# Designing a minibinder against MsrA

The target is peptide methionine sulfoxide reductase MsrA, an enzyme that repairs oxidized methionine. The binder is a helical chain of 65 residues.

Target sequence: MDKARFAMGCFWGSEAAFRHLPGVTATTVGYSGGSTVDPTYKQVCSNRTGHAETVEVEFDPGVVSYEKLLDVFWENHDPTTLDRQGPDVGSQYRSAIFYLTPAQEAAARASKQALETSGALHRPVVTTITPAAPFYRAEEYHQQYLEKNGMAACHMPSR

Starting binder: QEDEEAYEKFRRYLEEVLEKLGDDPGREEKILEVYLEAREFYLENFDVPPDELSFILREVLRENR

A model of the two together, with the target as the first chain:
Amino acid sequence: MDKARFAMGCFWGSEAAFRHLPGVTATTVGYSGGSTVDPTYKQVCSNRTGHAETVEVEFDPGVVSYEKLLDVFWENHDPTTLDRQGPDVGSQYRSAIFYLTPAQEAAARASKQALETSGALHRPVVTTITPAAPFYRAEEYHQQYLEKNGMAACHMPSR
Amino acid sequence: QEDEEAYEKFRRYLEEVLEKLGDDPGREEKILEVYLEAREFYLENFDVPPDELSFILREVLRENR
């Protein structure tokens, strides 16, 4: 089993985008990319910790590729808005890929370049691609939020 | 819970704004502007998660299409 980490706006929707994809074996929402240890949701929402709302995806690489997960990532949010995802304003909602291996870095950078040169977007891609920092699991309330509230099939589309 | 009352007032406010906008071709852009102002007020004055506020907006927009 491999792991991948993405920040793509509200992590409730981020988790829903991946959780039932064939080959995905677990999802966890949390905080990553900031400077504080064991942050709470309220601390992250201050936008002073530097943490992004992040989904960690555990997957079987024999069933689903990291490149496929990147396709889901790019297709399910707006990667052109700095420190924002639609109505969600703040650095906690930024677009970011936290790579765990050199292979993931290469795939992420190639996919970003492919998107930038495709002509599909009219604004620059602002997604940062950085080494994985510690991942802090969010409060249990946040885990599978949409599924628990009967909304698992609802994605938070990019706007 | 006191937070539930705040959520209900927030939702009703957005619904009322959408009703006033009617079939305005810019209604979704206009409701987003209204939402952003209301969001700042609610975050400053109530103990509400910002993700809950945007979730409410998405529900209101879906229900009023």

The site on MsrA combines aromatic residues (W12, Y41, Y93, Y141, Y145), a nonpolar patch (L146, M151) and a loop carrying P87, D88 and V89. The starting binder meets it mainly with helix 3, the preceding loop and part of helix 2. Nothing here is measured: every structure and outcome comes from computation.

Each trial makes substitutions in the baseline, the best binder so far.

## F55L

What happens when leucine replaces phenylalanine in helix 3?

Result: Predicted binding is improved, and F55L enters the baseline. Leucine keeps the ring's contacts with target W12, L146 and M151, while binder E59 now reaches M151. The smaller side chain may let the helix settle more comfortably on this greasy patch.

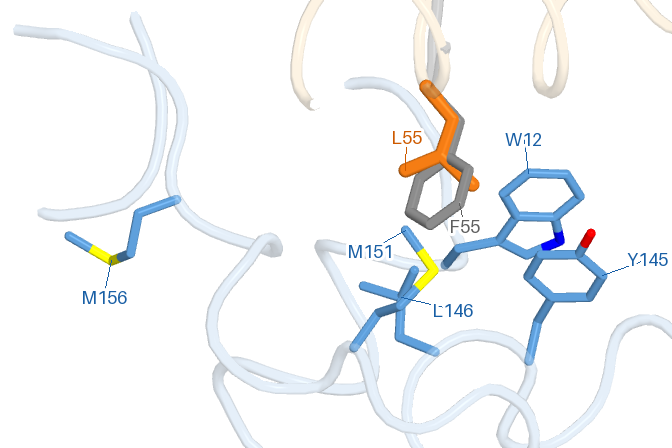
F55L beside target W12, L146 and M151, with the old side chain gray, the new one orange and target residues blue. Throughout, dashed lines are the polar contacts of just the one model drawn; a bond that most other predictions lack is treated as absent in the text.

## Y35L+D47R+L55Y+L57F

How does the binder respond to substitutions across helix 2, the loop and helix 3?

Result: Computed binding goes down sharply, and the baseline stays. The variant cannot be placed reliably. Binder D47 had a salt bridge with target K42, which arginine would repel, and tyrosine brings bulk and a hydroxyl to nonpolar position 55. Either could hurt, but neither is tested alone.

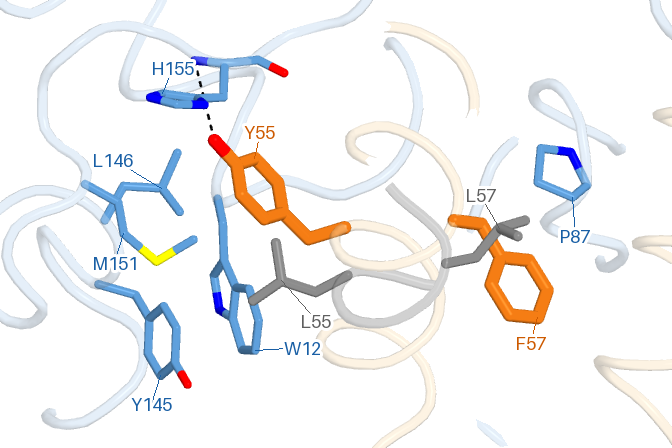
L55Y and L57F with target W12, P87, L146 and M151.

## L36D+P49M+D51I+E59Y

What if helix 2 gains an acid while helix 3 loses two and the loop loses its proline?

Result: The variant is expected to be a far weaker binder and is dropped. Its position on the target is uncertain. Binder D51 had nestled among target C10, W12, Y41 and Y93, hydrogen bonding to both tyrosines. Isoleucine's side chain cannot make those bonds, a plausible cause among several.

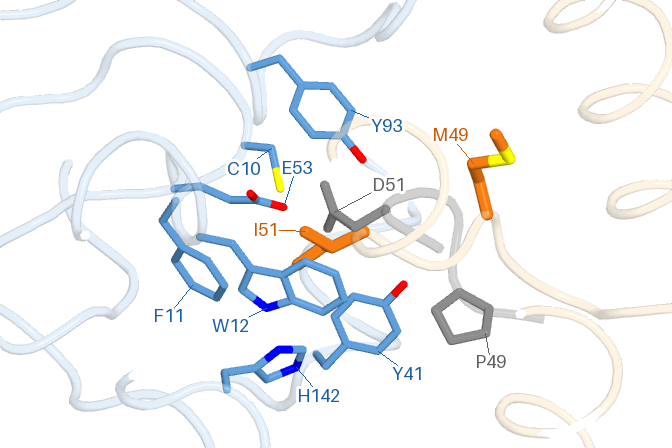
D51I and P49M near target C10, W12, Y41 and Y93.

## P49E

How does glutamate fare in place of the proline just before helix 3?

Result: The design is predicted to bind more tightly, so P49E is carried forward. Proline rested against target Y41. Glutamate keeps that contact and extends to target Y141, where a new hydrogen bond probably explains the gain.

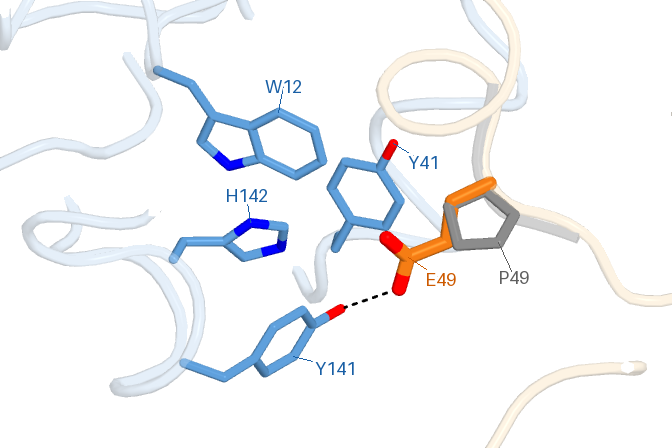
P49E with target W12, Y41, Y141 and H142.

## R39M+D51E+E52F+R58K

What comes of two charge-preserving and two nonpolar substitutions in helices 2 and 3?

Result: Predicted binding is greatly reduced, and none is kept. No dependable binding arrangement emerges. Methionine and phenylalanine cannot reproduce the side-chain hydrogen bonds from binder R39 to the target's V89 backbone and from binder E52 to target Y145. Glutamate may also be too long for D51's niche, though the effects cannot be separated.

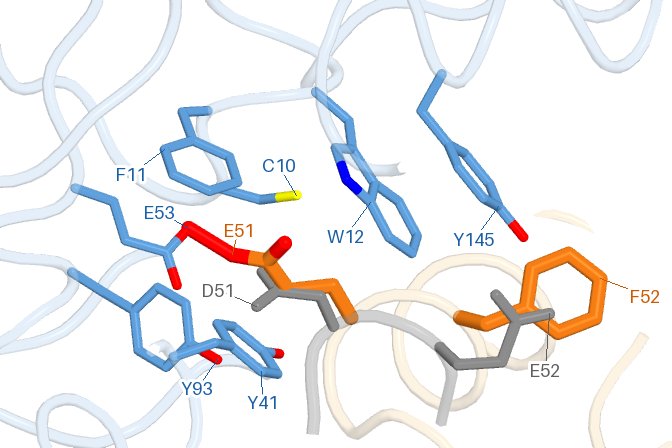
D51E and E52F with target W12, Y41, Y93 and Y145.

## E2S+R39K+D51R+L55Y

What follows from substitutions in all three helices, including a charge reversal?

Result: This variant is predicted to bind much worse and is set aside. Where it would sit is unclear. A positive charge at 51 might seem attractive, since target E53 and D88 lie nearby, but arginine is much longer than aspartate and bonds differently. With binder R39 and L55 also altered, the cause remains open.

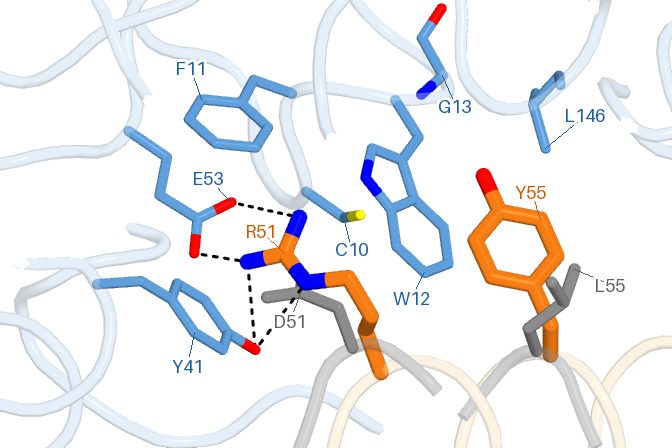
D51R and L55Y near target C10, W12, E53 and L146.

## S54G

What does removing a small side chain from helix 3 do?

Result: Predicted binding is essentially unchanged, so the baseline keeps serine. Serine touches target P87 and hydrogen bonds to D88, whereas glycine only grazes them. Binder Y35 and R58 gain hydrogen bonds to the target backbone at P87 and Q85, respectively, and binder D51 no longer sits close to the like-charged D88. These changes may offset the loss.

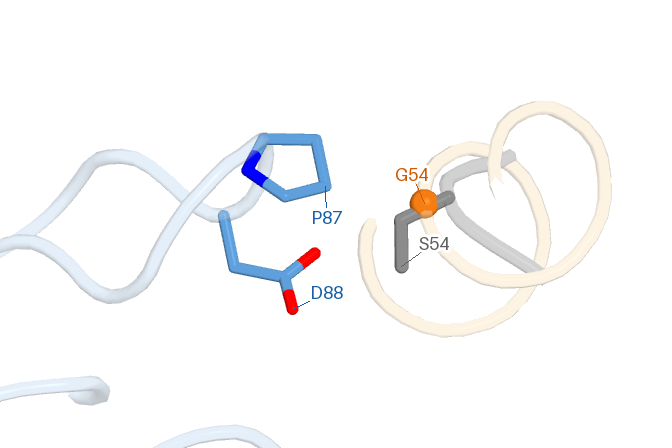
S54G beside target P87 and D88.

## E49W

How does a large aromatic residue do in the loop?

Result: Computed binding goes down steeply, and glutamate stays. Tryptophan touches target W12 and H142 as well as Y41 and Y141, but loses the hydrogen bond to Y141. The wider contact apparently cannot make up for that loss, and the bulky ring may crowd the site.

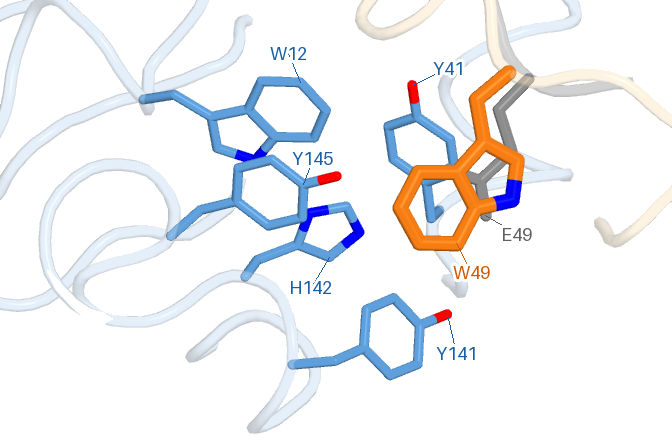
E49W among target W12, Y41, Y141 and H142.

## Q1S+Y42L+S54G+L57F

What happens when S54G returns alongside substitutions at the N terminus and in helices 2 and 3?

Result: The design is expected to be a stronger binder, and all four substitutions join the baseline. Binder positions 1 and 42 have no lasting target contact before or after. The backbone hydrogen bonds seen with S54G reappear, but they brought no net gain earlier. Phenylalanine at 57 may cover target P87 better than leucine, although this trial does not isolate it.

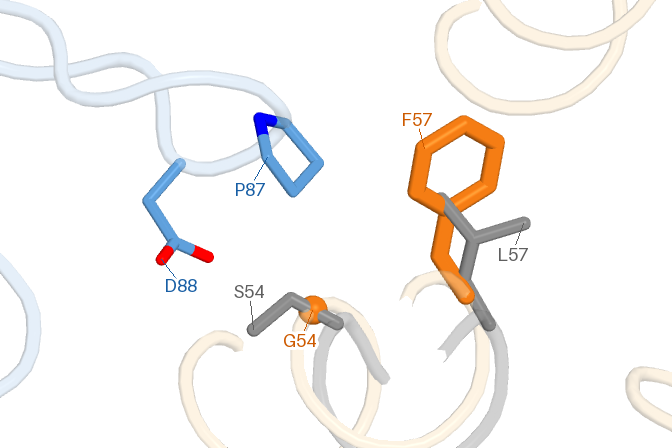
S54G and L57F beside target P87 and D88.

## E52M

What if methionine replaces an acid early in helix 3?

Result: Computed binding holds about level, and E52 remains. Glutamate lies against target W12 and hydrogen bonds to Y145, while methionine leans on both rings. Nonpolar contact seems a fair exchange for the bond here.

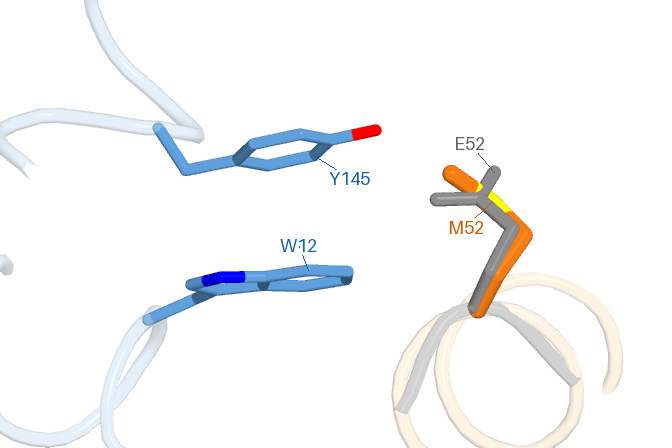
E52M with target W12 and Y145.

## L32Q+L36D+P50M+L55E

How does the design take three leucines turning polar and a proline becoming methionine?

Result: It is predicted to bind far more weakly and is discarded. The variant has no trustworthy placement. Binder L55 had rested on target W12, L146 and M151, a poor setting for a charge, and binder P50 on target Y41 and C45. The leucines at 32 and 36 only brushed the target but may support the binder's fold. Any of these substitutions could contribute.

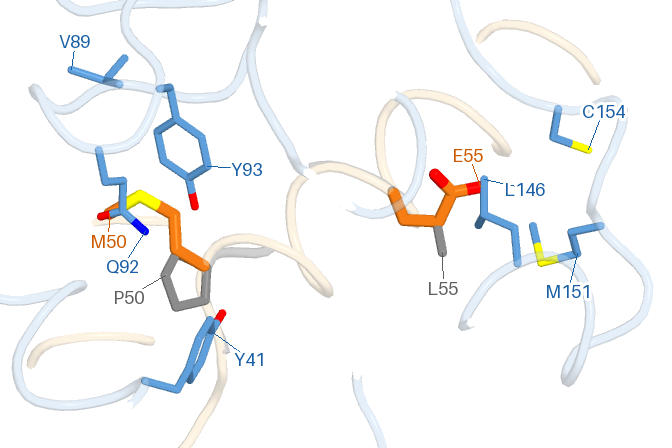
L55E and P50M, with the variant laid onto the earlier design's pose, near target Y41, L146 and M151.

## E37V

What does valine do in place of a helix 2 glutamate?

Result: Predicted binding is about the same, so the substitution is not kept. Neither side chain engages the target steadily.

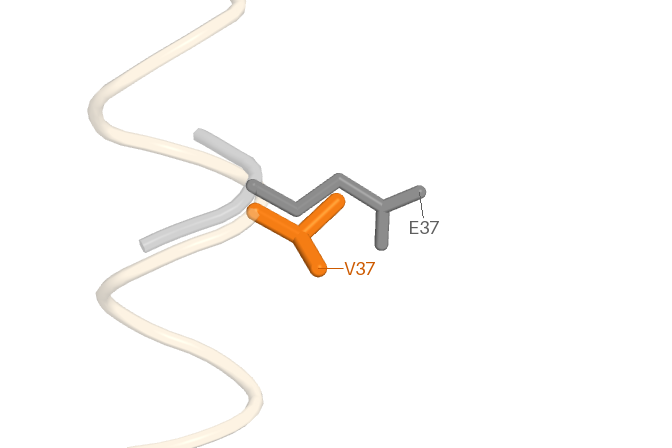
E37V, with no target residue close enough to draw.

## D3R

What is the effect of reversing a charge in helix 1?

Result: Computed binding hardly moves, and D3 stays. The position lies away from the interface with either charge.

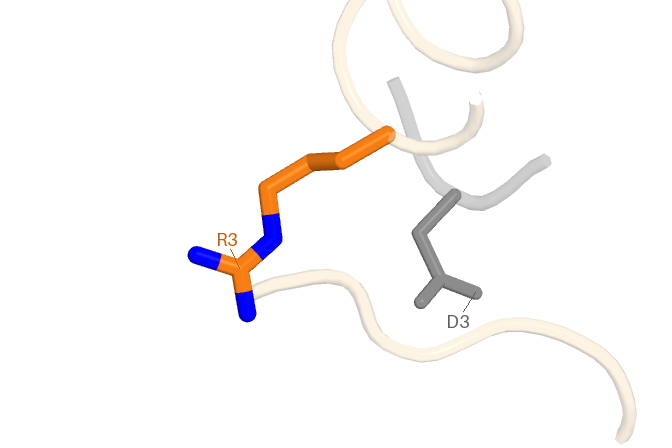
D3R, with no target residue within drawing range.

## R58L

What if an arginine in helix 3 becomes leucine?

Result: Predicted binding is effectively unchanged, and the baseline retains arginine. R58 forms a salt bridge with target D88 and a hydrogen bond to the Q85 backbone. Leucine gives up both, keeps contact with target P87 and adds M156, which may compensate.

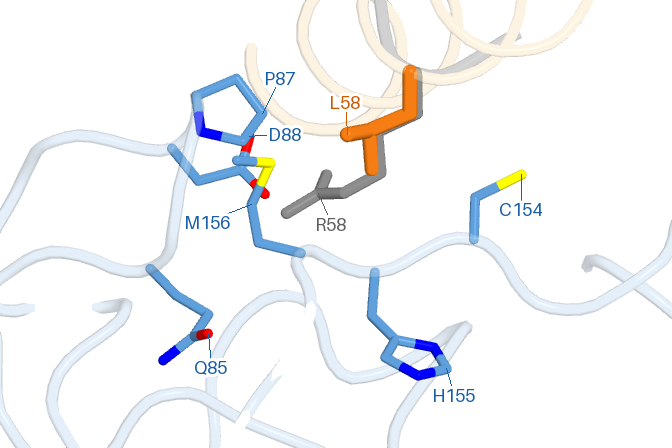
R58L with target Q85, P87, D88 and M156.

## E44A

How does trimming a helix 2 glutamate to alanine turn out?

Result: Computed binding stays roughly where it was, as does the baseline. Neither residue has a persistent partner on the target.

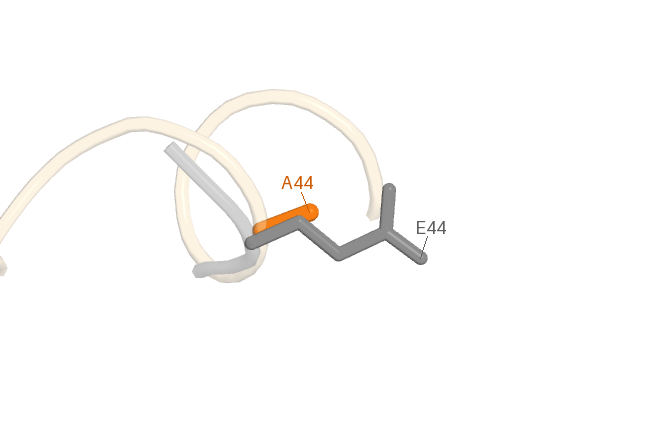
E44A, with no target residue near enough to show.

## Y35W+E49L+F57Y+R62K

What happens when two aromatics and a base are swapped for relatives and the loop takes a leucine?

Result: The variant is predicted to bind worse and is not adopted. The new rings at 35 and 57 preserve the contacts with target P87. Leucine at 49 touches target W12 and Y41 but loses the Y141 hydrogen bond, and lysine at 62 gives up arginine's contact with target C154. The missing bond fits the other results at 49, though it may not be the only cause.

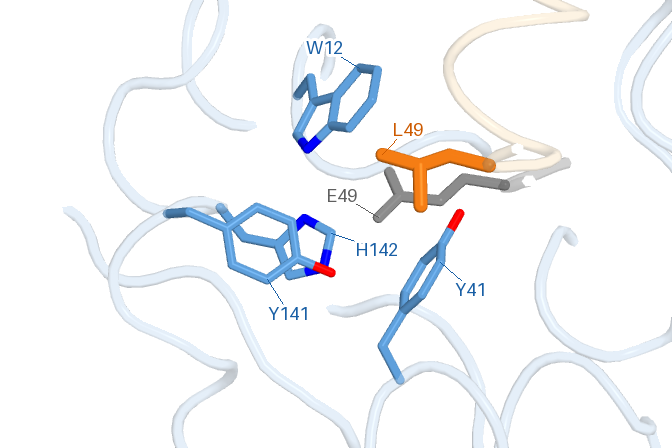
E49L with target W12, Y41, Y141 and H142.

## The best design

The best design carries Q1S+Y42L+P49E+S54G+F55L+L57F. It is predicted to bind far better than the starting binder, with a confidently modelled interface.

Final binder: SEDEEAYEKFRRYLEEVLEKLGDDPGREEKILEVYLEAREFLLENFDVEPDELGLIFREVLRENR

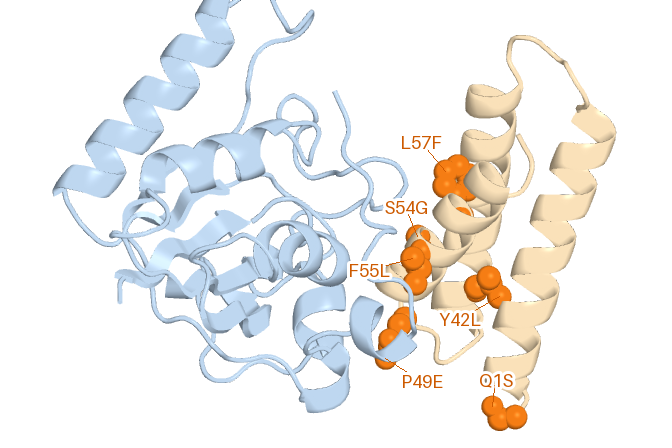
The final complex, with the target pale blue, the binder pale orange and side chains that differ from the start as orange spheres.

## What MsrA wants from a binder

The clearest predicted preferences are glutamate at binder position 49, hydrogen bonding to target Y141, and leucine at 55, against target W12, L146 and M151. The predictions also favor keeping the short acid D51 bonded to target Y41 and Y93, though it is only ever replaced alongside other residues.

In the best model, binder Y35 and F57 cover target P87, and binder R39 bonds to the V89 backbone. Binder D47 pairs with target K42, and binder P50 meets target Y41 and C45. Positions 52 and 58 tolerate either their charged residue or the nonpolar one tried, and 54 accepts serine or glycine. The substitutions at 3, 37 and 44, outside the interface, make little difference.

The predictions argue against tryptophan at 49. Less firmly, because the evidence comes from combined substitutions, they argue against tyrosine or glutamate at 55, aspartate at 36 and replacing R39 or D51.